Substitutions in a minibinder against pertussis toxin subunit 5

The target is subunit 5 of pertussis toxin, from Bordetella pertussis. Its binding site combines the exposed edge of a β-strand, a neighbouring helix and nearby loops. The binder is a 77-residue minibinder that meets it with one strand and two helices.

Target sequence: GLPTHLYKNFTVQELALKLKGKNQEFCLTAFMSGRSLVRACLSDAGHEHDTWFDTMLGFAISAYALKSRIALTVEDSPYPGTPGDLLELQICPLNGYCE

Starting binder: GFRIELDGKPTPDEKELLERKRKFFESALALDQSKLKKLLASKKEQRANTKEVIASLKQVIARYKEVLAEIAELEAQ

Modelled complex:
């Protein structure tokens, strides 16, 4: 598979849920001072992974609402300039850092 | 910020997705509201970290209510 990267202690800067037909996708932009922006999306066609998709979306919305630090795992896209695939997302401790 | 994006009026498939999102966030909201109610009902002295948890929970609850309002608005189209 393509390389994966772990980005710790970023914050969610932008978040969008996109619906088109049976397809759903959410994309986020993660920010940390002094680092390039990280862009990642999670897609789900035909509601195949609805519970997982909603759980991840819920984590992203919560992180945005709280302005919490997050840790995210992103698989590189094969297409230059496109967001990677969001594989994992966790919210760091309240007012703290992910180790 | 957070936005739900569609191309125009929701199609039947998109309305089904919206309904599933509504049910999920209604359940998540109810769970967090129950947790908040229990924390506020405690007779023990509220420590600083408990007050931070309460404040955070209120922020998440408010955001979920906003998401649900956006979903309802889209469902009504």
């Amino acid at each position: 598979g393509l390389p994966t990267h772990l980005y710790k202690n970023f914050t969610v800067q932008e978040l969008a849920l996109k619906l088109k037909g049976k397809n759903q996708e959410f994309c986020l932009t993660a920010f940390m001072s002094g680092r390039s922006l990280v862009r990642a999306c999670l897609s789900d066609a035909g509601h195949e992974h609805d519970t997982w998709f909603d759980t991840m979306l819920g984590f992203a919305i919560s992180a945005y609402a709280l302005k919490s630090r997050i840790a995210l795992t992103v698989e590189d896209s094969p297409y230059p300039g496109t967001p990677g695939d969001l594989l994992e997302l966790q919210i760091c401790p309240l007012n703290g850092y992910c180790e | 910020g957070f936005r739900i994006e569609l191309d125009g009026k929701p199609t039947p498939d998109e309305k089904e997705l919206l309904e599933r999102k509504r049910k999920f966030f209604e359940s998540a909201l109810a769970l967090d509201q129950s947790k908040l109610k229990k924390l506020l009902a405690s007779k023990k002295e509220q420590r600083a970290n408990t007050k931070e948890v309460i404040a955070s929970l209120k922020q998440v609850i408010a955001r979920y209510k906003e998401v649900l309002a956006e979903i309802a608005e889209l469902e009504a189209q």

Nothing here was measured experimentally; structures and binding effects alike are computational predictions.

At the start, the binder's strand pairs with the target backbone at Leu15, Leu17 and Leu19. Its first helix reaches target Gln24, Asp50 and Asp54, and its second lies against target Ile61 and Ala65. Each mutant is compared with the parent, the best design so far, and its substitutions carry forward only if predicted binding improves.

Once E5F is made, the binder is predicted to grip the target more loosely than the parent does. Like glutamate, phenylalanine at this strand position pairs with the backbone of target Leu17 and Leu19 and lies against Lys18, and it adds Ala16. Losing a negative charge beside that lysine may outweigh the added contact.

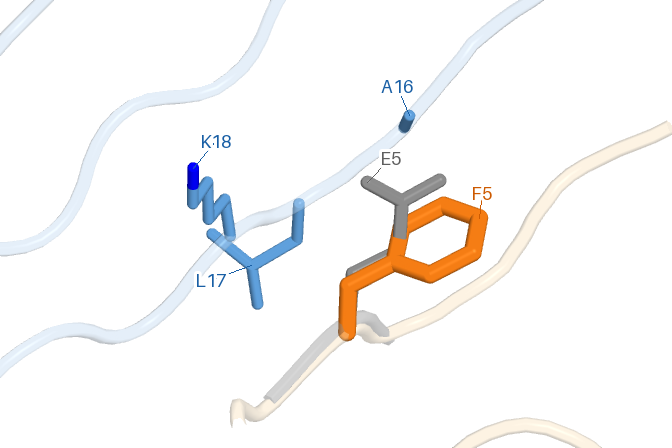
E5F beside target Ala16, Leu17 and Lys18, with the old side chain gray, the new one orange and target residues blue. Only one of the repeated predictions is pictured each time, with dashes for its possible hydrogen bonds; a bond that most other predictions lack is treated as absent in the text.

K21S, in the first helix, makes the modelled binding far worse. Binder Lys21 hydrogen-bonds to target Gln24, forms salt bridges with Asp50 and Asp54, and rests against Phe53 and Leu57. Serine only grazes target Leu17 and Gln24, so this acidic patch probably needs a long, positively charged partner.

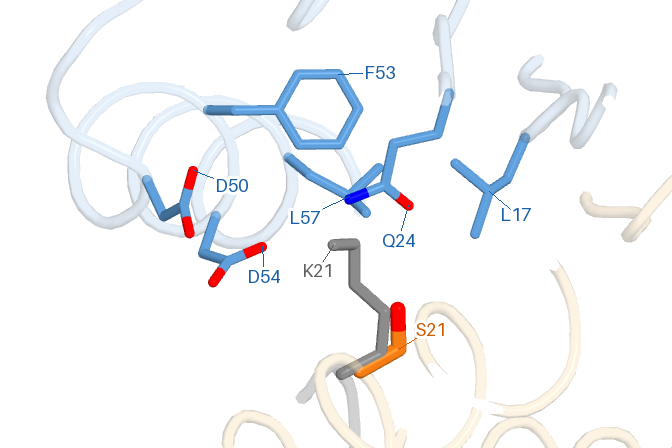
K21S with target Leu17, Gln24, Asp50, Phe53, Asp54 and Leu57.

Mutant R3V shows essentially no change in predicted affinity. Valine keeps the strand's hydrogen bonds to target Leu15 and Leu17 and adds contact with Ala16. Those bonds belong to the backbone, which may be why either side chain serves.

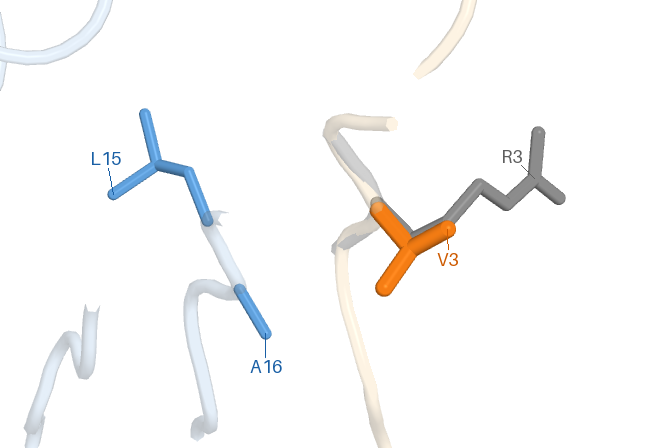
R3V with target Leu15 and Ala16.

With L17I in the first helix, the binder is expected to hold about as tightly as the parent. Isoleucine loses target Gln24 but still meets Leu19, Lys22 and His47, apparently doing much the same job as leucine.

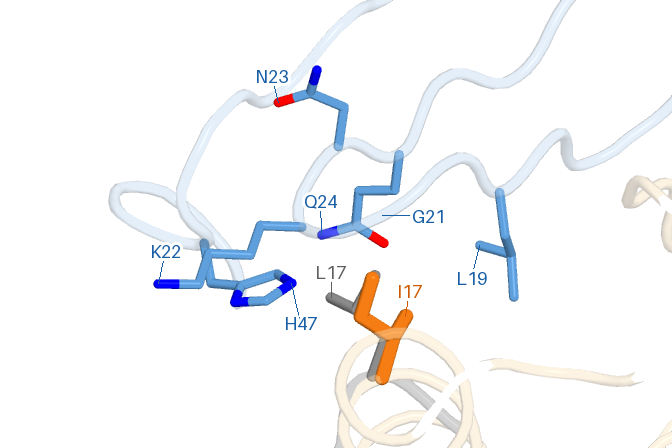
L17I among target Leu19, Lys22, Gln24 and His47.

E14Q, also in the first helix, worsens predicted binding. Glutamine retains contact with target Leu19 and the hydrogen bond to the Gly21 backbone, but no longer nestles against Lys20 and Gly21. A looser fit at this turn may contribute.

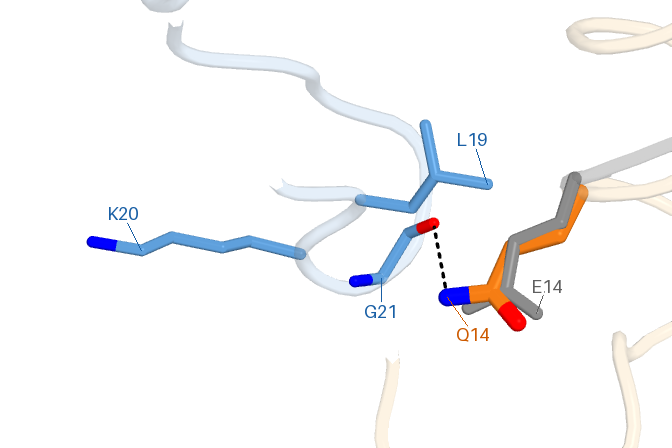
E14Q with target Leu19, Lys20 and Gly21.

Mutant D13L/S56V/R63L shows a loss in computed affinity. In the first helix, the new Leu13 keeps target Lys22 but loses Gly21. In the second, binder Val56 settles against target Leu66, while binder Leu63 keeps target Tyr64 and Ala65 but loses Ile61. All three replace polar groups with hydrophobic ones, and none can be blamed alone.

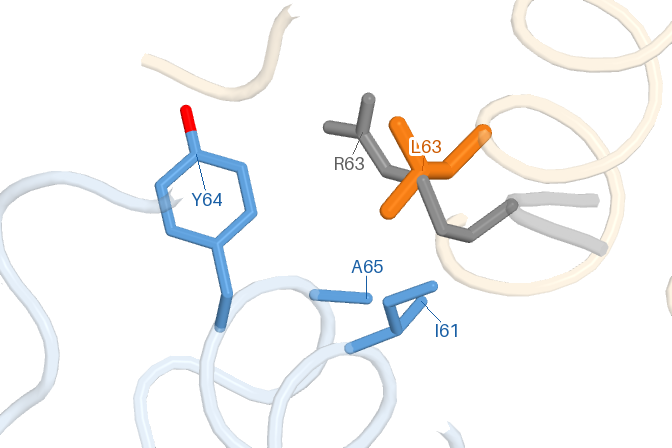
R63L with target Ile61, Tyr64 and Ala65.

Once Y64I is made in the second helix, the binder is predicted to grip more tightly, and this mutant becomes the parent. The tyrosine lay against target Ile61 and hydrogen-bonded to Ser62, whereas isoleucine makes no lasting target contact. Elsewhere, binder Gly1 gains backbone pairing with target Gln13, and binder Phe2 meets target Tyr64. Removing the bulky ring may let the binder seat itself better: a residue can make contacts and still be a hindrance.

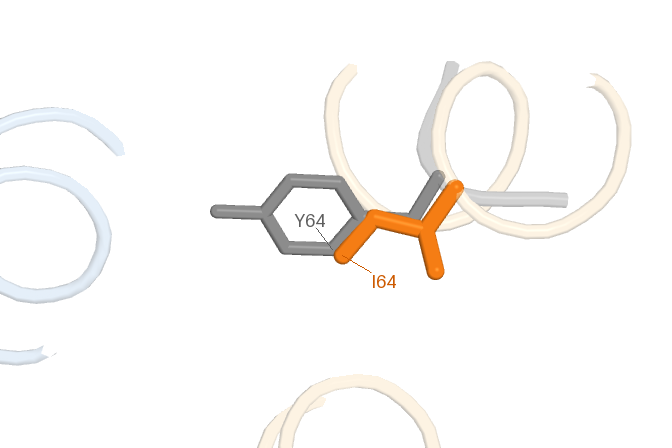
Y64I, with the old binder laid onto the new pose and no target residue near enough to draw.

E14Y/K35Y/Q59I makes predicted binding far worse. In the parent, binder Glu14 touches target Gly21, binder Lys35 hydrogen-bonds to target Ser62 and lies against Leu66, and binder Gln59 skims target Tyr64. The mutant cannot be placed reliably on the target, so its contacts offer no explanation.

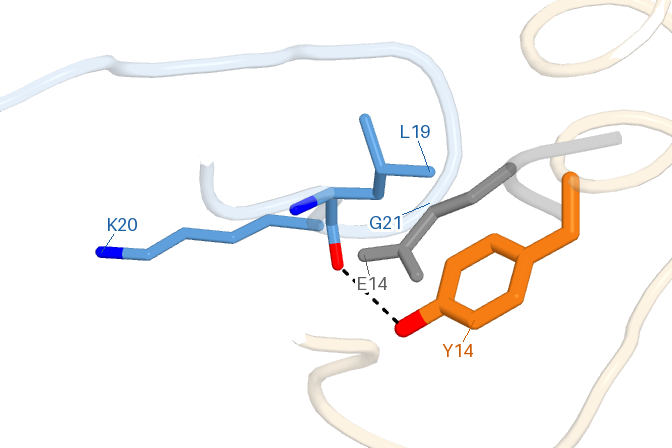
E14Y with target Leu19, Lys20 and Gly21, the old binder laid onto the new pose.

Mutant I4L shows a large loss in predicted affinity. Leucine keeps this strand position's contact with target Leu17 and adds Leu19, while binder Phe2 loses target Tyr64 and binder Arg3 loses target Ala16. Isoleucine's β-branched shape favors strands and may hold its neighbours in place better.

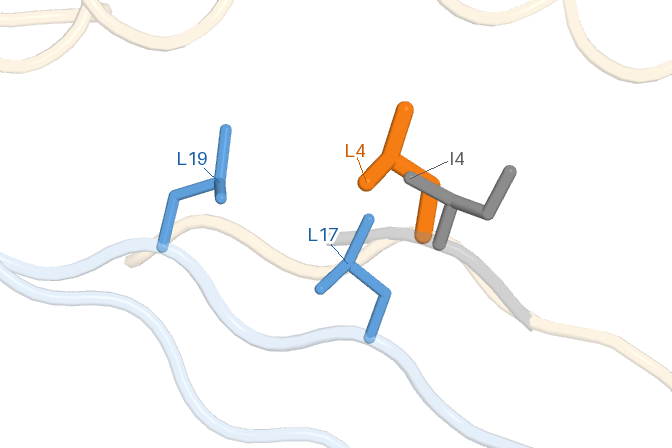
I4L with target Leu17 and Leu19.

With L57F in the second helix, the predicted grip is probably looser than the parent's. Leucine rests against target Leu66, but phenylalanine finds no stable partner, suggesting that the larger ring fits poorly there.

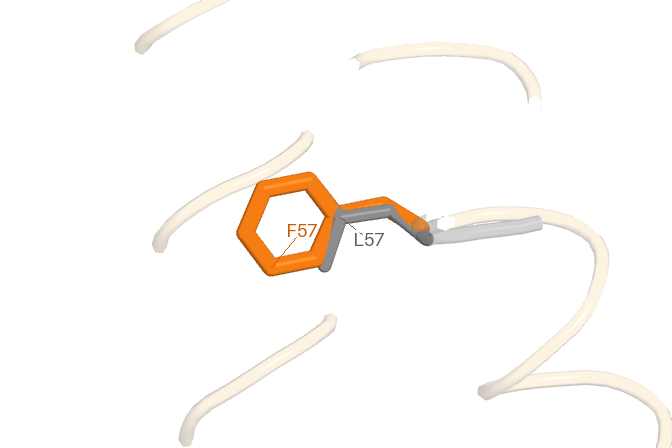
L57F, with the old binder laid onto the new pose and no target residue near enough to draw.

E14L leaves modelled binding about the same. The side chain trades contact with target Gly21 for the hydrophobic Leu19. In this parent, then, the negative charge seems dispensable, which cautions against explaining E14Q by charge alone.

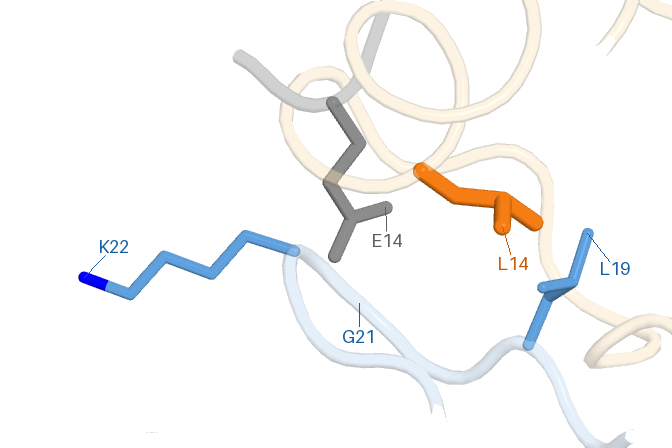
E14L with target Leu19, Gly21 and Lys22.

Mutant L17F shows a slight gain in predicted affinity and becomes the parent, with Y64I retained. Leucine touched target Leu19 and Lys22; the ring spreads over target Leu17, Lys18, Leu19 and Gln24. That broader cover may be partly offset as binder Glu5 and Leu6 lose their hold on target Leu19.

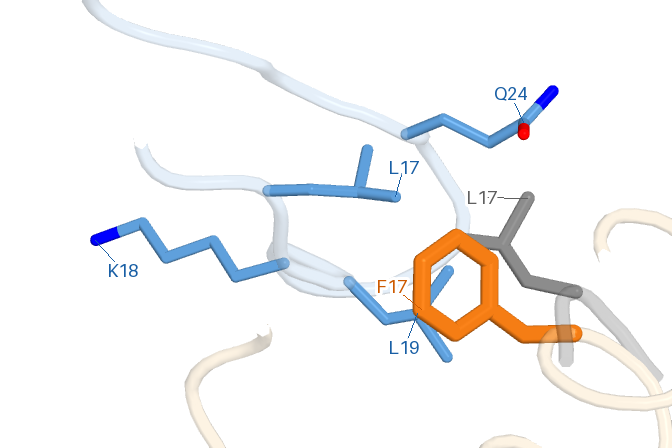
L17F with target Leu17, Lys18, Leu19 and Gln24, the old binder laid onto the new pose.

Once K21R is made, the binder is expected to hold about as tightly as the parent. Arginine reproduces lysine's contact with target Leu17, hydrogen bond to Gln24 and salt bridge with Asp54, consistent with a need for reach and positive charge.

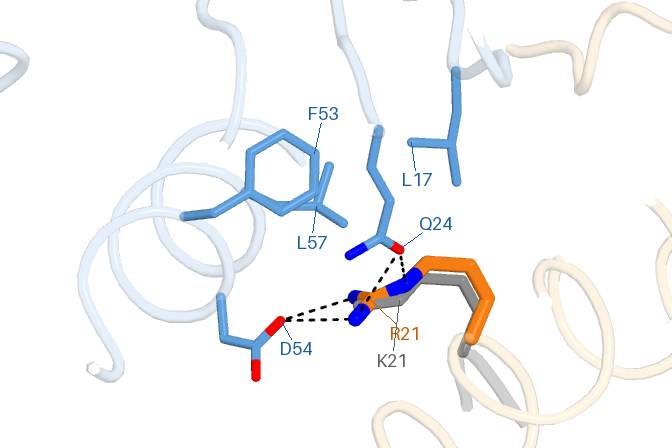
K21R with target Leu17, Gln24, Phe53, Asp54 and Leu57.

G1I/R3I/Q59M makes computed binding worse. Both isoleucines preserve the strand pairing. Binder Ile1 adds contact with target Glu14 and a backbone hydrogen bond to Tyr64, but binder Ile3 loses target Ala16, and binder Phe2 loses target Tyr64. Binder Met59 touches target Leu66 as glutamine did. Disturbed packing along the strand may be responsible, though no substitution is isolated.

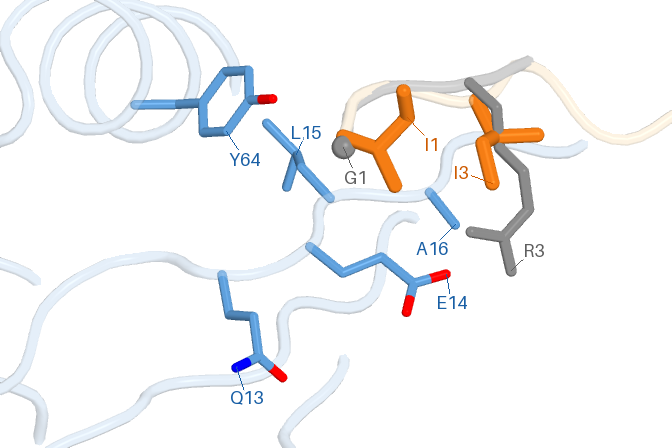
G1I/R3I with target Gln13, Glu14, Leu15, Ala16 and Tyr64.

Mutant G8L/K21R/A62K shows a gain in predicted affinity and becomes the parent. In the loop after the binder's strand, Gly8 had no lasting contact, whereas leucine lies against target Leu19 and Lys20. Binder Arg21 keeps the bonds to target Gln24 and Asp54 and exchanges Leu17 for Leu19. Binder position 62 has no steady partner before or after. The pose shifts, and binder Glu5 and Asp7 gain backbone pairing with target Leu19. Since K21R alone was neutral, the new leucine and longer pairing are plausible contributors, but the credit belongs to the set.

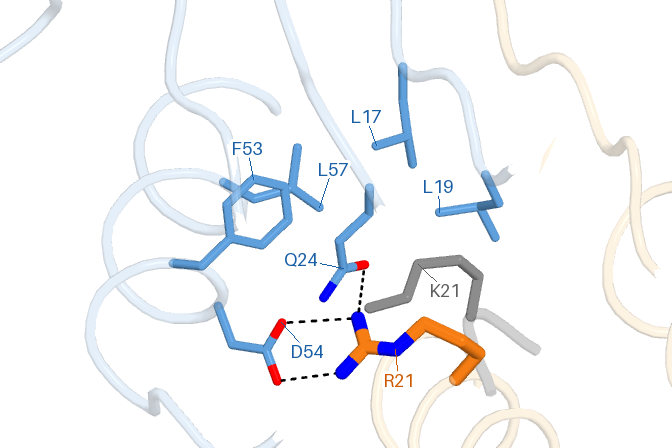
K21R with target Leu17, Leu19, Gln24, Phe53, Asp54 and Leu57.

With F17Q, the predicted grip is about as tight as the parent's. In the shifted pose the ring touches only target Lys22 and Gln24, and glutamine keeps the latter. An aromatic side chain appears unnecessary in this setting.

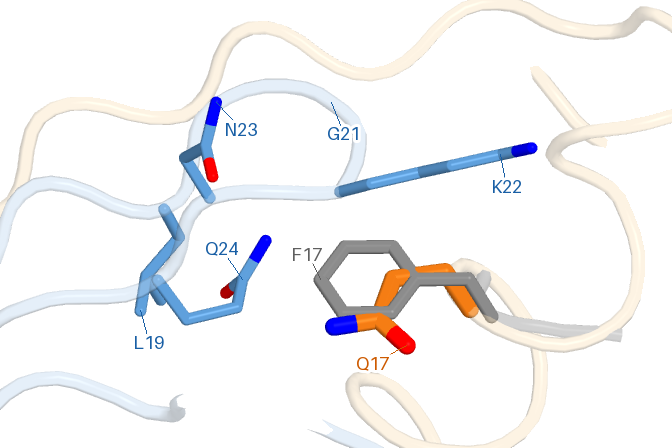
F17Q with target Leu19, Gly21, Lys22, Asn23 and Gln24.

R21K makes no real difference to modelled binding. Lysine keeps the contact with target Leu19 and the bonds to Gln24 and Asp54, and adds a salt bridge with Asp50. The two basic residues again look interchangeable, so arginine is unlikely to explain the gain from G8L/K21R/A62K.

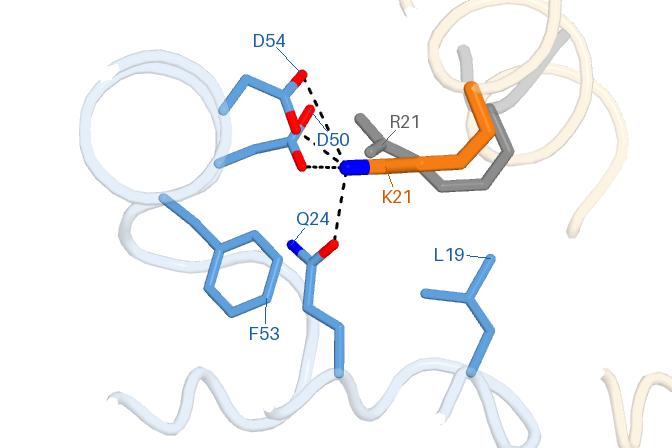
R21K with target Leu19, Gln24, Asp50, Phe53 and Asp54.

Mutant P12I/D32N/V60A shows a large loss in predicted affinity. In the first helix, position 12 has no lasting target contact either way, and position 32 only brushes the target helix. In the second, Val60 sat against target Tyr64 and Ala65, while alanine scarcely reaches Ala65. Binder Arg47 also loses its hydrogen bonds to the backbone of target Leu66 and Lys67. Lost hydrophobic packing is a plausible cause, although V60A is not tested alone.

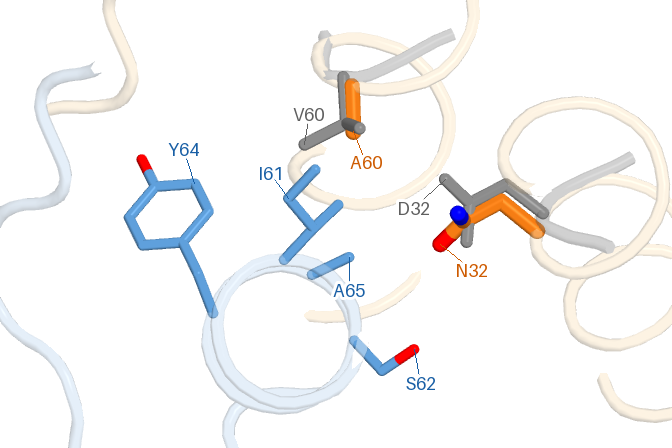
D32N/V60A with target Ile61, Ser62, Tyr64 and Ala65.

The best design overall carries G8L/L17F/K21R/A62K/Y64I. It is predicted to bind far better than the starting binder, and its interface is modelled with confidence.

Final binder: GFRIELDLKPTPDEKEFLERRRKFFESALALDQSKLKKLLASKKEQRANTKEVIASLKQVIKRIKEVLAEIAELEAQ

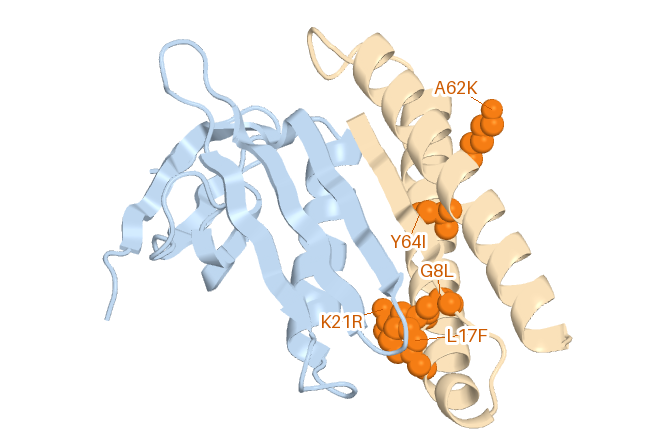
The whole final complex, with the target pale blue, the binder pale orange and side chains that differ from the start as orange spheres.

The predictions favor a binder that extends the target's sheet, pairing the backbone of binder positions 1, 3, 5 and 7 with the target from Gln13 to Gly21. Hydrophobic side chains accompany this pairing: binder Phe2 against target Leu15, Ile61 and Tyr64, β-branched binder Ile4 against target Leu17, and binder Leu6 and Leu8 against target Leu19. Binder position 21 calls for lysine or arginine to reach target Gln24 and Asp54. The target helix is covered by binder Phe24 and the medium-sized aliphatic Leu57 and Val60, while isoleucine is favored over tyrosine at binder position 64. Binder position 17 tolerates several side chains, and position 3 accepts valine.

The predictions argue against serine at binder position 21, leucine at 4, phenylalanine at 5 and probably at 57, and glutamine at 14. Shrinking binder Val60 is also suspect, though that evidence comes from a combined mutant.